# Designing a minibinder for a clan AA aspartic protease

How can a small protein cover an oily patch while also satisfying exposed backbone and charges of both signs? That is the problem posed by this site on a clan AA aspartic protease from unclassified Bacteroidota, where hydrophobic strands lie beside loops carrying aspartate, glutamate and arginine.

Target sequence, possibly a single domain: MPETKEAPRLTRNPDDCMGEIRAAMQLENADDRAVFERGYAGEDEIRTVETEGVVDTGSRPGLVIPRGLADRLGVRTQHTTEVGYADGRTATLDVVGPINVTIEERTIVVDAFVLPEDGVPLIGQIVLERLDLRADCAEQRLVAPPESPDGPVLPIR

Starting 63-residue binder: SDALESYFRYKAEEDGKKVNPILFMGRNKKGKEIAFIVAVPKFDDEGFDKALKAFDKYVEENQ

In silico complex, binder last:
Amino acid sequence: MPETKEAPRLTRNPDDCMGEIRAAMQLENADDRAVFERGYAGEDEIRTVETEGVVDTGSRPGLVIPRGLADRLGVRTQHTTEVGYADGRTATLDVVGPINVTIEERTIVVDAFVLPEDGVPLIGQIVLERLDLRADCAEQRLVAPPESPDGPVLPIR
Amino acid sequence: SDALESYFRYKAEEDGKKVNPILFMGRNKKGKEIAFIVAVPKFDDEGFDKALKAFDKYVEENQ
């Protein structure tokens, strides 16, 4: 297989941390947050899920979540993509949001792809980049760079 | 792969059986978003290479 810098390969050596880093995160329905901030609802009406995601730096959309989690958040379907399977079946892969994602007290707004099956959420590279967090494979955790220990701050709460 | 933009490996269940899907995401030559799921027997180099070849074939068929 020709080597490519955009498509990481599975390995069994100690430097392979793809899928080995897990991070606690809070997900909340960003529309509910906006309704609260306009004074039409209480803060405890904001649909929120505390969960754990697996870091996957190979992802171009920022977040992938299972259907059950999307349903608990009550987020809107923004757009739908057809997904194919090796046996010729097809299904839909929904894009849902907006979602406020908080990891390490840093918050961004993203949309998410919805997995056809239940599983753990996947945290992609765009989420990490926008939160200014790095995957530390040796420590198996996310770290903040020293120059921005508090990271970016979104204007919403 | 010229089309591949990202992939996700995850654990799932299909008809009560555990499977190891890889979701591939990318774009064809026209810029159309392509998504493809293929299960592998285990997450190793051989499984990934075969799955990626299947993705590339799928992209070619969906230009």

All structures and binding outcomes here are computed, not measured. Each mutant is compared with the working design, the best so far. Residues belong to the binder unless marked as the target's.

## 1. What does E14V do?

E14, on the first strand, forms a salt bridge with target R89. Its replacement is predicted to be tolerated, with no real change, so the working design stays. Valine only grazes target E117, suggesting that the bridge contributes little.

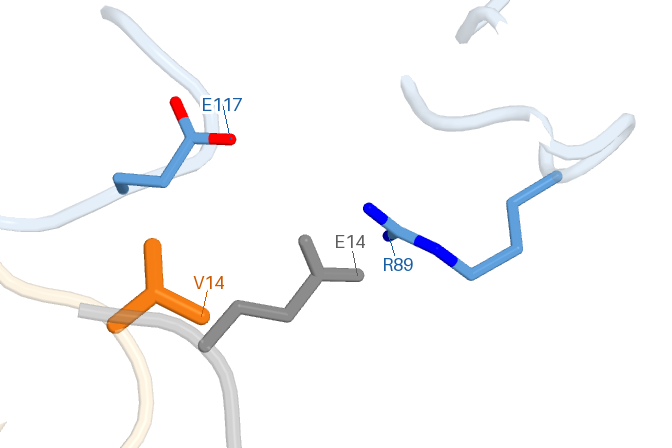
E14V beside target R89 and E117, with the old side chain gray, the new one orange and target residues blue. Dashes in these pictures mark polar contacts in a single prediction; the discussion ignores those that don't recur across predictions.

## 2. How does A35Y fare?

A35, on the third strand, rests against target V83 and pairs its backbone with target G84. The mutant is predicted to bind more weakly. Tyrosine also reaches target T81, L93 and F113, but the binder shifts, separating M25 from target F113 and E14 from target R89. The ring probably needs more room than exists.

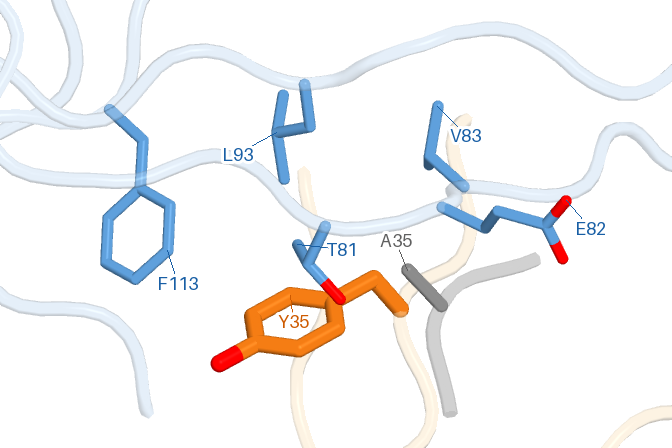
A35Y with target T81, V83, L93 and F113.

## 3. What follows from M25R+F36Y+F43Y?

M25, on the second strand, touches target F113; F36, on the third, covers target G84, Y85 and A86; loop residue F43 has no stable partner. The result is a large predicted loss, with no reliable bound arrangement. Arginine's charge may suit the hydrophobic patch poorly, but no replacement is isolated.

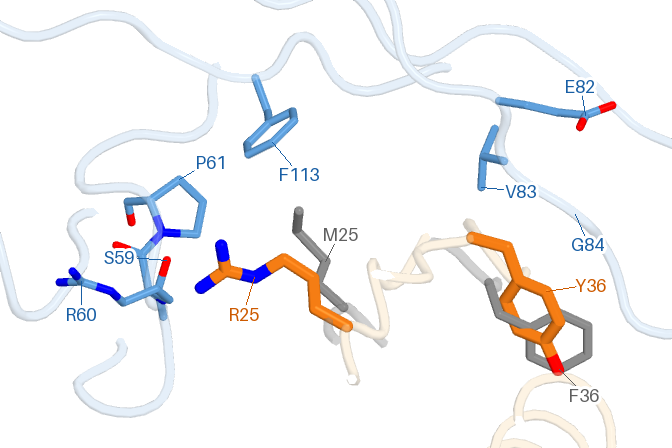
M25R and F36Y overlaid on the earlier pose, near target V83, G84 and F113.

## 4. What happens with P21K?

P21, on the second strand, makes no lasting target contact. This mutant is predicted to bind more tightly and becomes the working design. Lysine lies against target E117 and forms a salt bridge with it. That pairing apparently outweighs the drawbacks: K21 approaches the positive target R89, while E14 loses its bridge and nears the negative target E117.

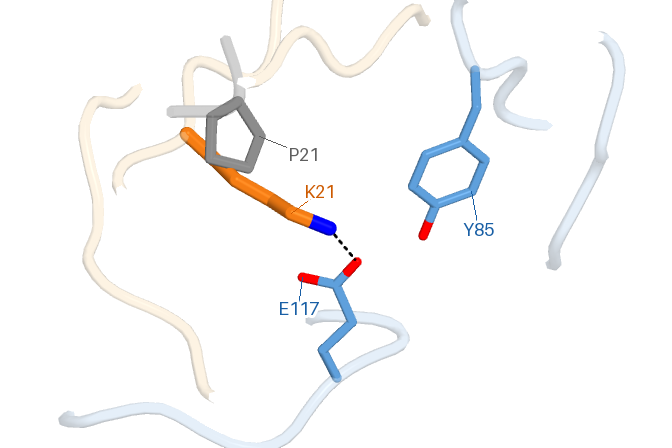
P21K with target Y85 and E117.

## 5. What is the effect of F36M?

F36 spreads its ring over target G84, Y85 and A86. Predicted binding is essentially unchanged, and phenylalanine stays. Methionine keeps only the contact with target A86, so an aromatic ring seems dispensable here.

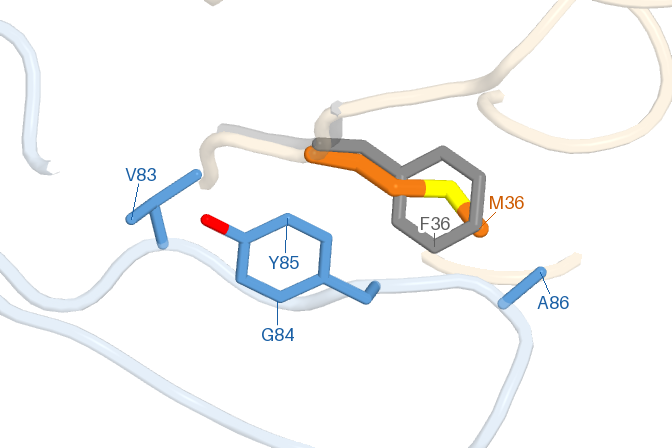
F36M with target G84, Y85 and A86.

## 6. Where does K11Q+E13V+K18R lead?

On the first strand, K11 brushes target D118, G119 and V120, and E13 brushes target D118. K18, on the second, has no steady partner. The combination is predicted to be advantageous and is carried forward.

Q11 and V13 form backbone hydrogen bonds with target V120 and D118, respectively. V13 also packs against target D118, and Y10 against target E117, although R18 nears the like-charged target R22. Valine favors strands and removes a negative charge beside an acidic loop, which may help, but credit belongs to the set.

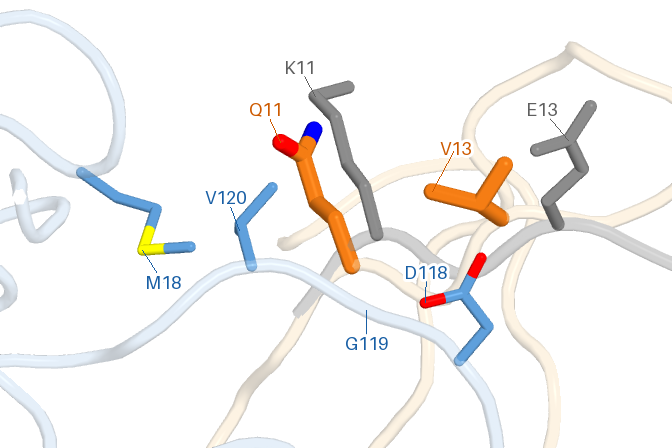
K11Q and E13V with target D118, G119 and V120.

## 7. What does F8K change?

F8, on the first strand, nestles among target P61, V64, F113, L115 and L122. The mutant is predicted to bind much more weakly. Lysine bridges to target D56 and hydrogen-bonds to target S59, but retains only target V64 and L122 from the pocket. The binder moves, and R9 loses its bridges to target D16 and D56. New polar contacts apparently cannot replace a buried ring.

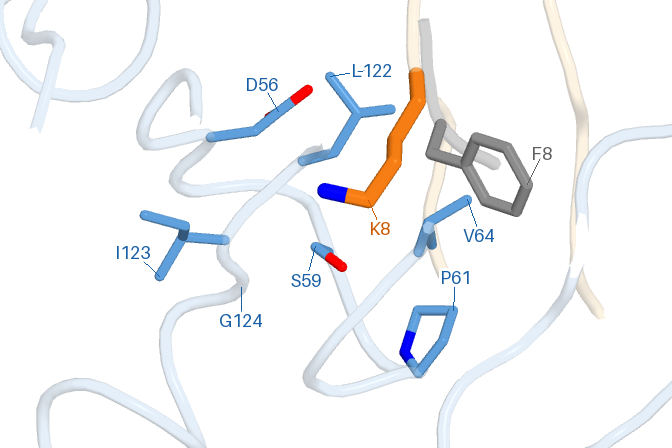
F8K with target D56, S59, P61, V64 and L122.

## 8. How does F36L+G47S compare?

F36 covers target G84, Y85 and A86, while G47, in the helix, has no regular target contact. The pair brings a predicted loss. Leucine no longer reaches target A86, serine gains no partner, and the backbone bonds of Q11 and V13 disappear. Since methionine is tolerated at 36, leucine's branching or the helix replacement could be responsible.

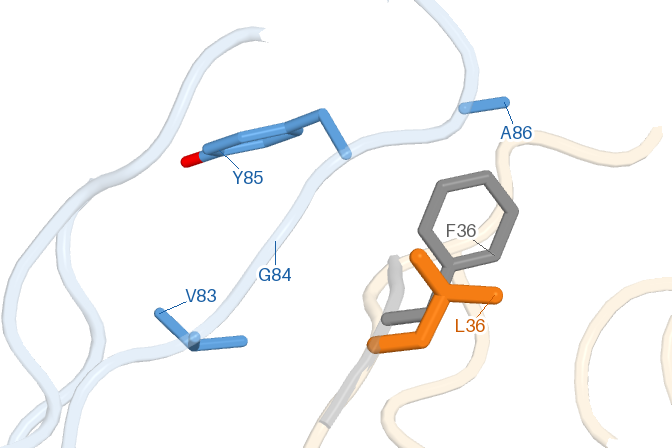
F36L with target G84, Y85 and A86.

## 9. What comes of L23F?

L23, on the second strand, sits against target V83 and L93. The replacement is predicted to be severely damaging. Phenylalanine keeps only target L93, and the binder shifts, parting F8 from target F113 and Q11 from target V120. The rigid ring probably fits this space poorly.

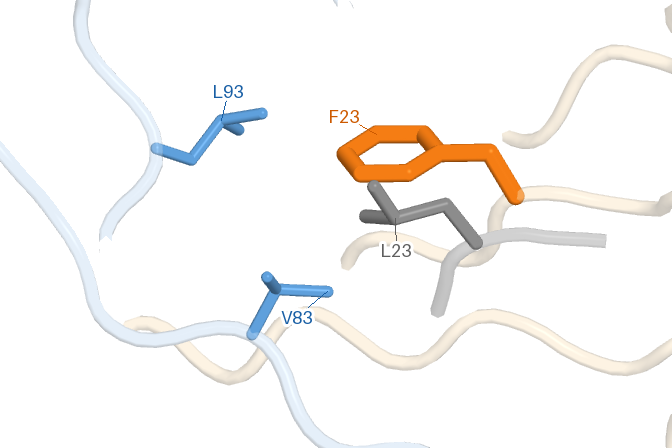
L23F with target V83 and L93.

## 10. What about A35L?

A35 holds its methyl group against target V83, beside its backbone bond to target G84. The predicted loss is large. Leucine keeps both and reaches target F113, but F8 loses that residue as the binder moves, and R9's bridge to target D56 breaks. As with tyrosine, added bulk seems to displace better contacts.

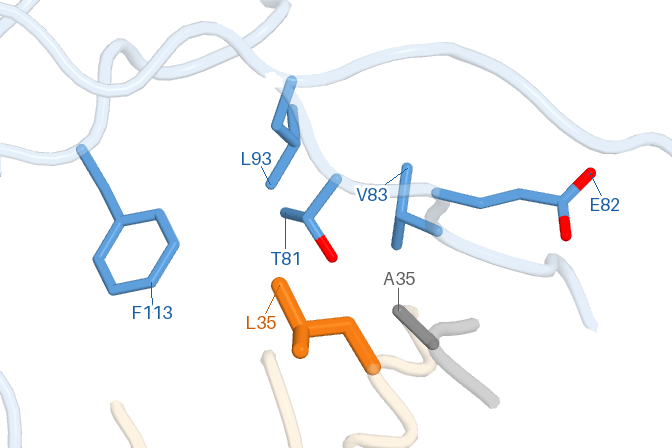
A35L with target V83, L93 and F113.

## 11. What does A35M+F43W bring?

A35 still meets target V83 and G84, and F43 now touches target M18. The mutant is predicted to bind far more weakly. Methionine extends to target T81, L93 and F113, while tryptophan merely skims target P14. Another shift in pose fits crowding at 35, though tryptophan may share the blame.

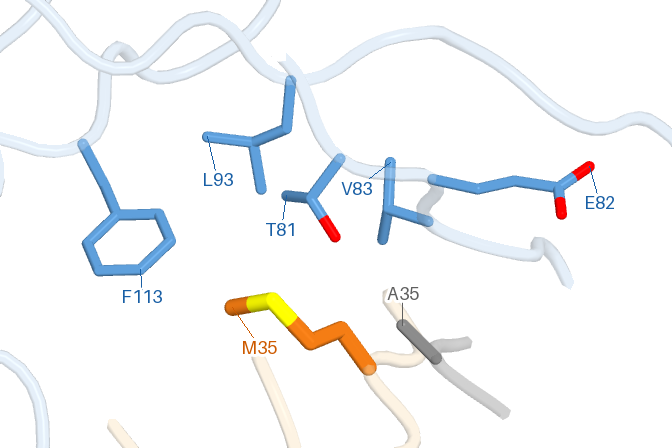
A35M with target T81, V83, L93 and F113.

## 12. How does L23V+E33K+Y58N turn out?

L23 contacts target V83 and L93, E33 on the third strand hydrogen-bonds to target H79, and helix residue Y58 grazes target G84. Together the replacements are predicted to be damaging. Valine hardly reaches target L93, and neither lysine nor asparagine finds a steady partner. Any of these lost contacts could matter.

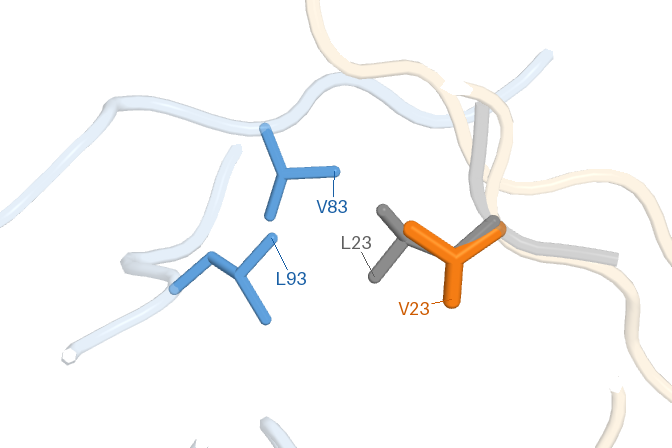
L23V with target V83 and L93.

## 13. What results from Y7V?

Y7, on the first strand, lies against target P8 and hydrogen-bonds to the backbone of target G58. The mutant is predicted to bind more weakly. Valine only brushes target L10 and D56, the binder shifts, and both R9 salt bridges go. Tyrosine's reach and hydroxyl may help hold this strand in place.

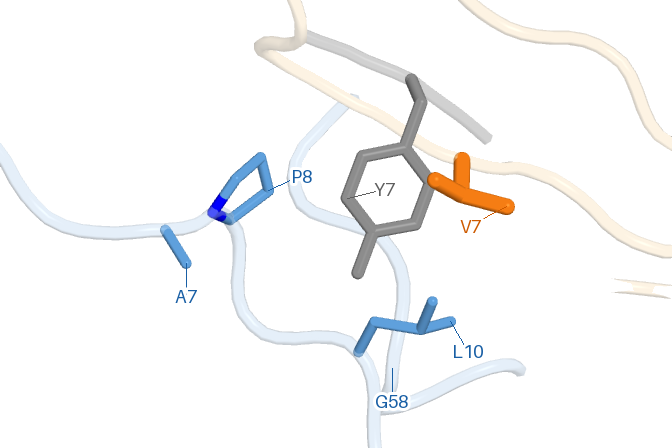
Y7V with target P8, L10 and G58.

## 14. What happens with S6D+I37A?

S6, on the first strand, scarcely touches target A7. I37, on the third, packs against target V83, Y85 and P116 and pairs with the backbone of target G84. The outcome is a predicted gain, and this becomes the working design.

D6 forms a salt bridge with target R60 and touches target P61. A37 keeps target G84 and Y85, while L23 gains target P116 and F8 gains target L93, although R9 loses target D16. Charge pairing and closer packing around the smaller alanine are both plausible causes; neither is tested alone.

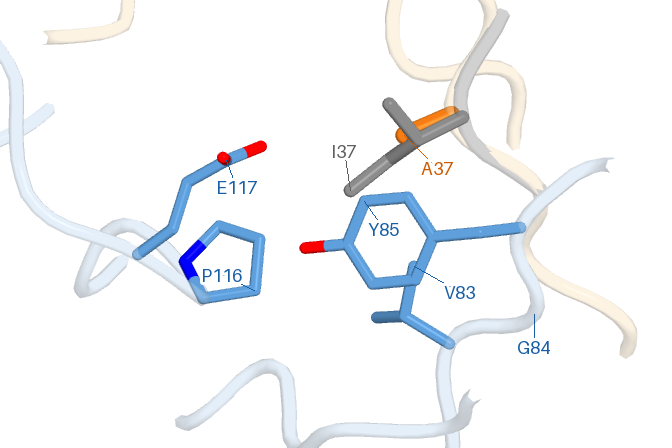
I37A with target V83, G84, Y85 and P116.

## 15. How does L23A+E33R fare?

L23 now touches target V83, L93 and P116, while E33 hydrogen-bonds to target H79 and T81. There is a predicted loss. Alanine has no stable contact, and arginine lies against both of glutamate's partners without hydrogen-bonding. Q11 also loses its backbone bond. A hydrophobic gap, the missing bonds or both could explain the result.

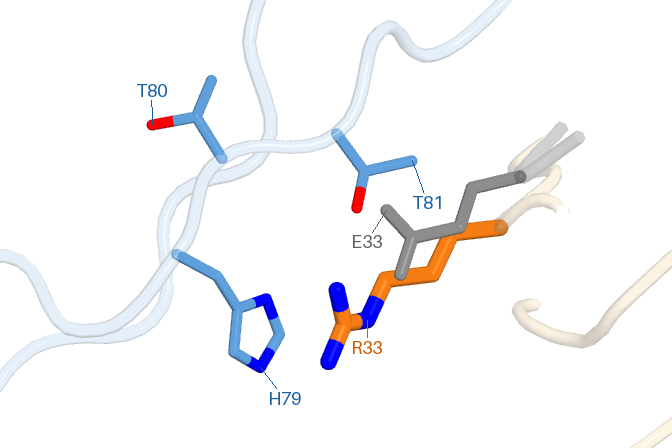
E33R with target H79 and T81.

## 16. What is the effect of R9L+L23E?

R9, on the first strand, touches target M18, bridges to target D56 and makes a backbone hydrogen bond with target S59. L23 sits among target V83, L93 and P116. The pair is predicted to be highly damaging, and no dependable pose emerges. Removing a salt bridge and placing a charge among oily residues could each be costly.

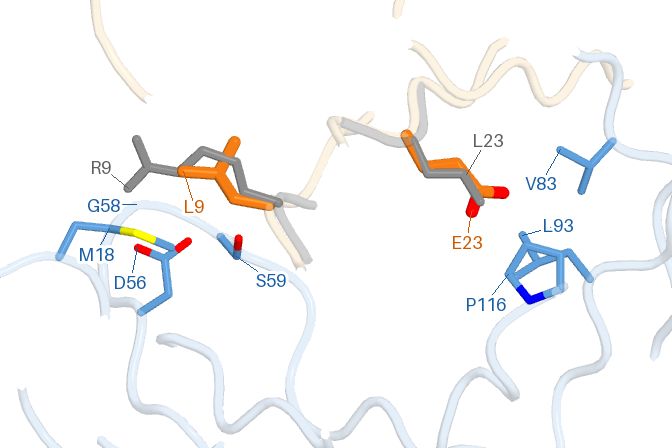
R9L and L23E overlaid on the earlier pose, with target M18, D56, V83, L93 and P116.

## 17. What does Y7F+F8Y+F36Y do?

Y7 hydrogen-bonds to target G58, F8 fills the hydrophobic pocket, and F36 covers target G84, Y85 and A86. The mutant is predicted to bind more weakly. F7 touches target P8 but lacks the hydrogen bond, Y8 loses target L93 and L115, and Y36 keeps the same partners. The hydroxyl changes at 7 and 8 are the likelier causes, though neither is isolated.

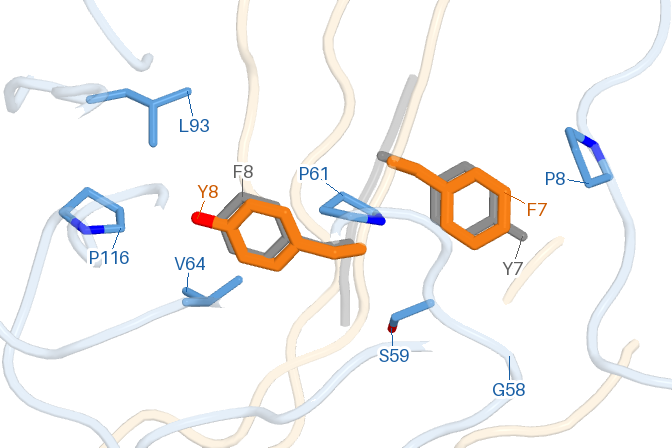
Y7F and F8Y with target P8, G58, P61, V64 and L93.

## What does this target want from a binder?

The best design is mutant 14, which carries S6D+K11Q+E13V+K18R+P21K+I37A. It is predicted to bind much more tightly than the starting design, with a confidently modelled interface.

Final sequence: SDALEDYFRYQAVEDGKRVNKILFMGRNKKGKEIAFAVAVPKFDDEGFDKALKAFDKYVEENQ

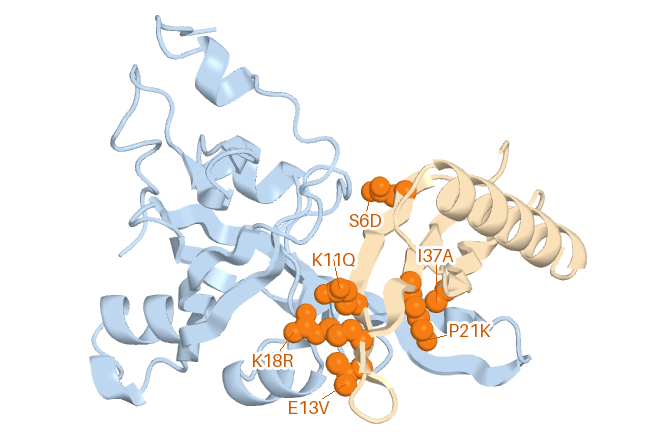
The final complex, with the target pale blue, the binder pale orange and side chains that differ from the start as orange spheres.

The predictions favor a closely fitted hydrophobic center: phenylalanine at 8 in the pocket around target V64 and L122, leucine at 23 against target V83, L93 and P116, and methionine at 25 beside target F113. Alanines at 35 and 37 pair with the backbone of target G84, while 36 accepts phenylalanine or methionine.

Around that center, they favor matched polar partners: K21 with target E117, D6 with target R60, R9 with target D56, Y7 with target G58, and E33 with target H79 and T81. Q11 and V13 add backbone bonds to the target's D118–V120 loop. Several of these preferences rest only on combined replacements.

The changes to avoid, on these predictions, are extra bulk at 35, a ring or a shorter side chain at 23, and charge in the hydrophobic center. A new contact seems worth little if making it pushes the rest of the binder out of position.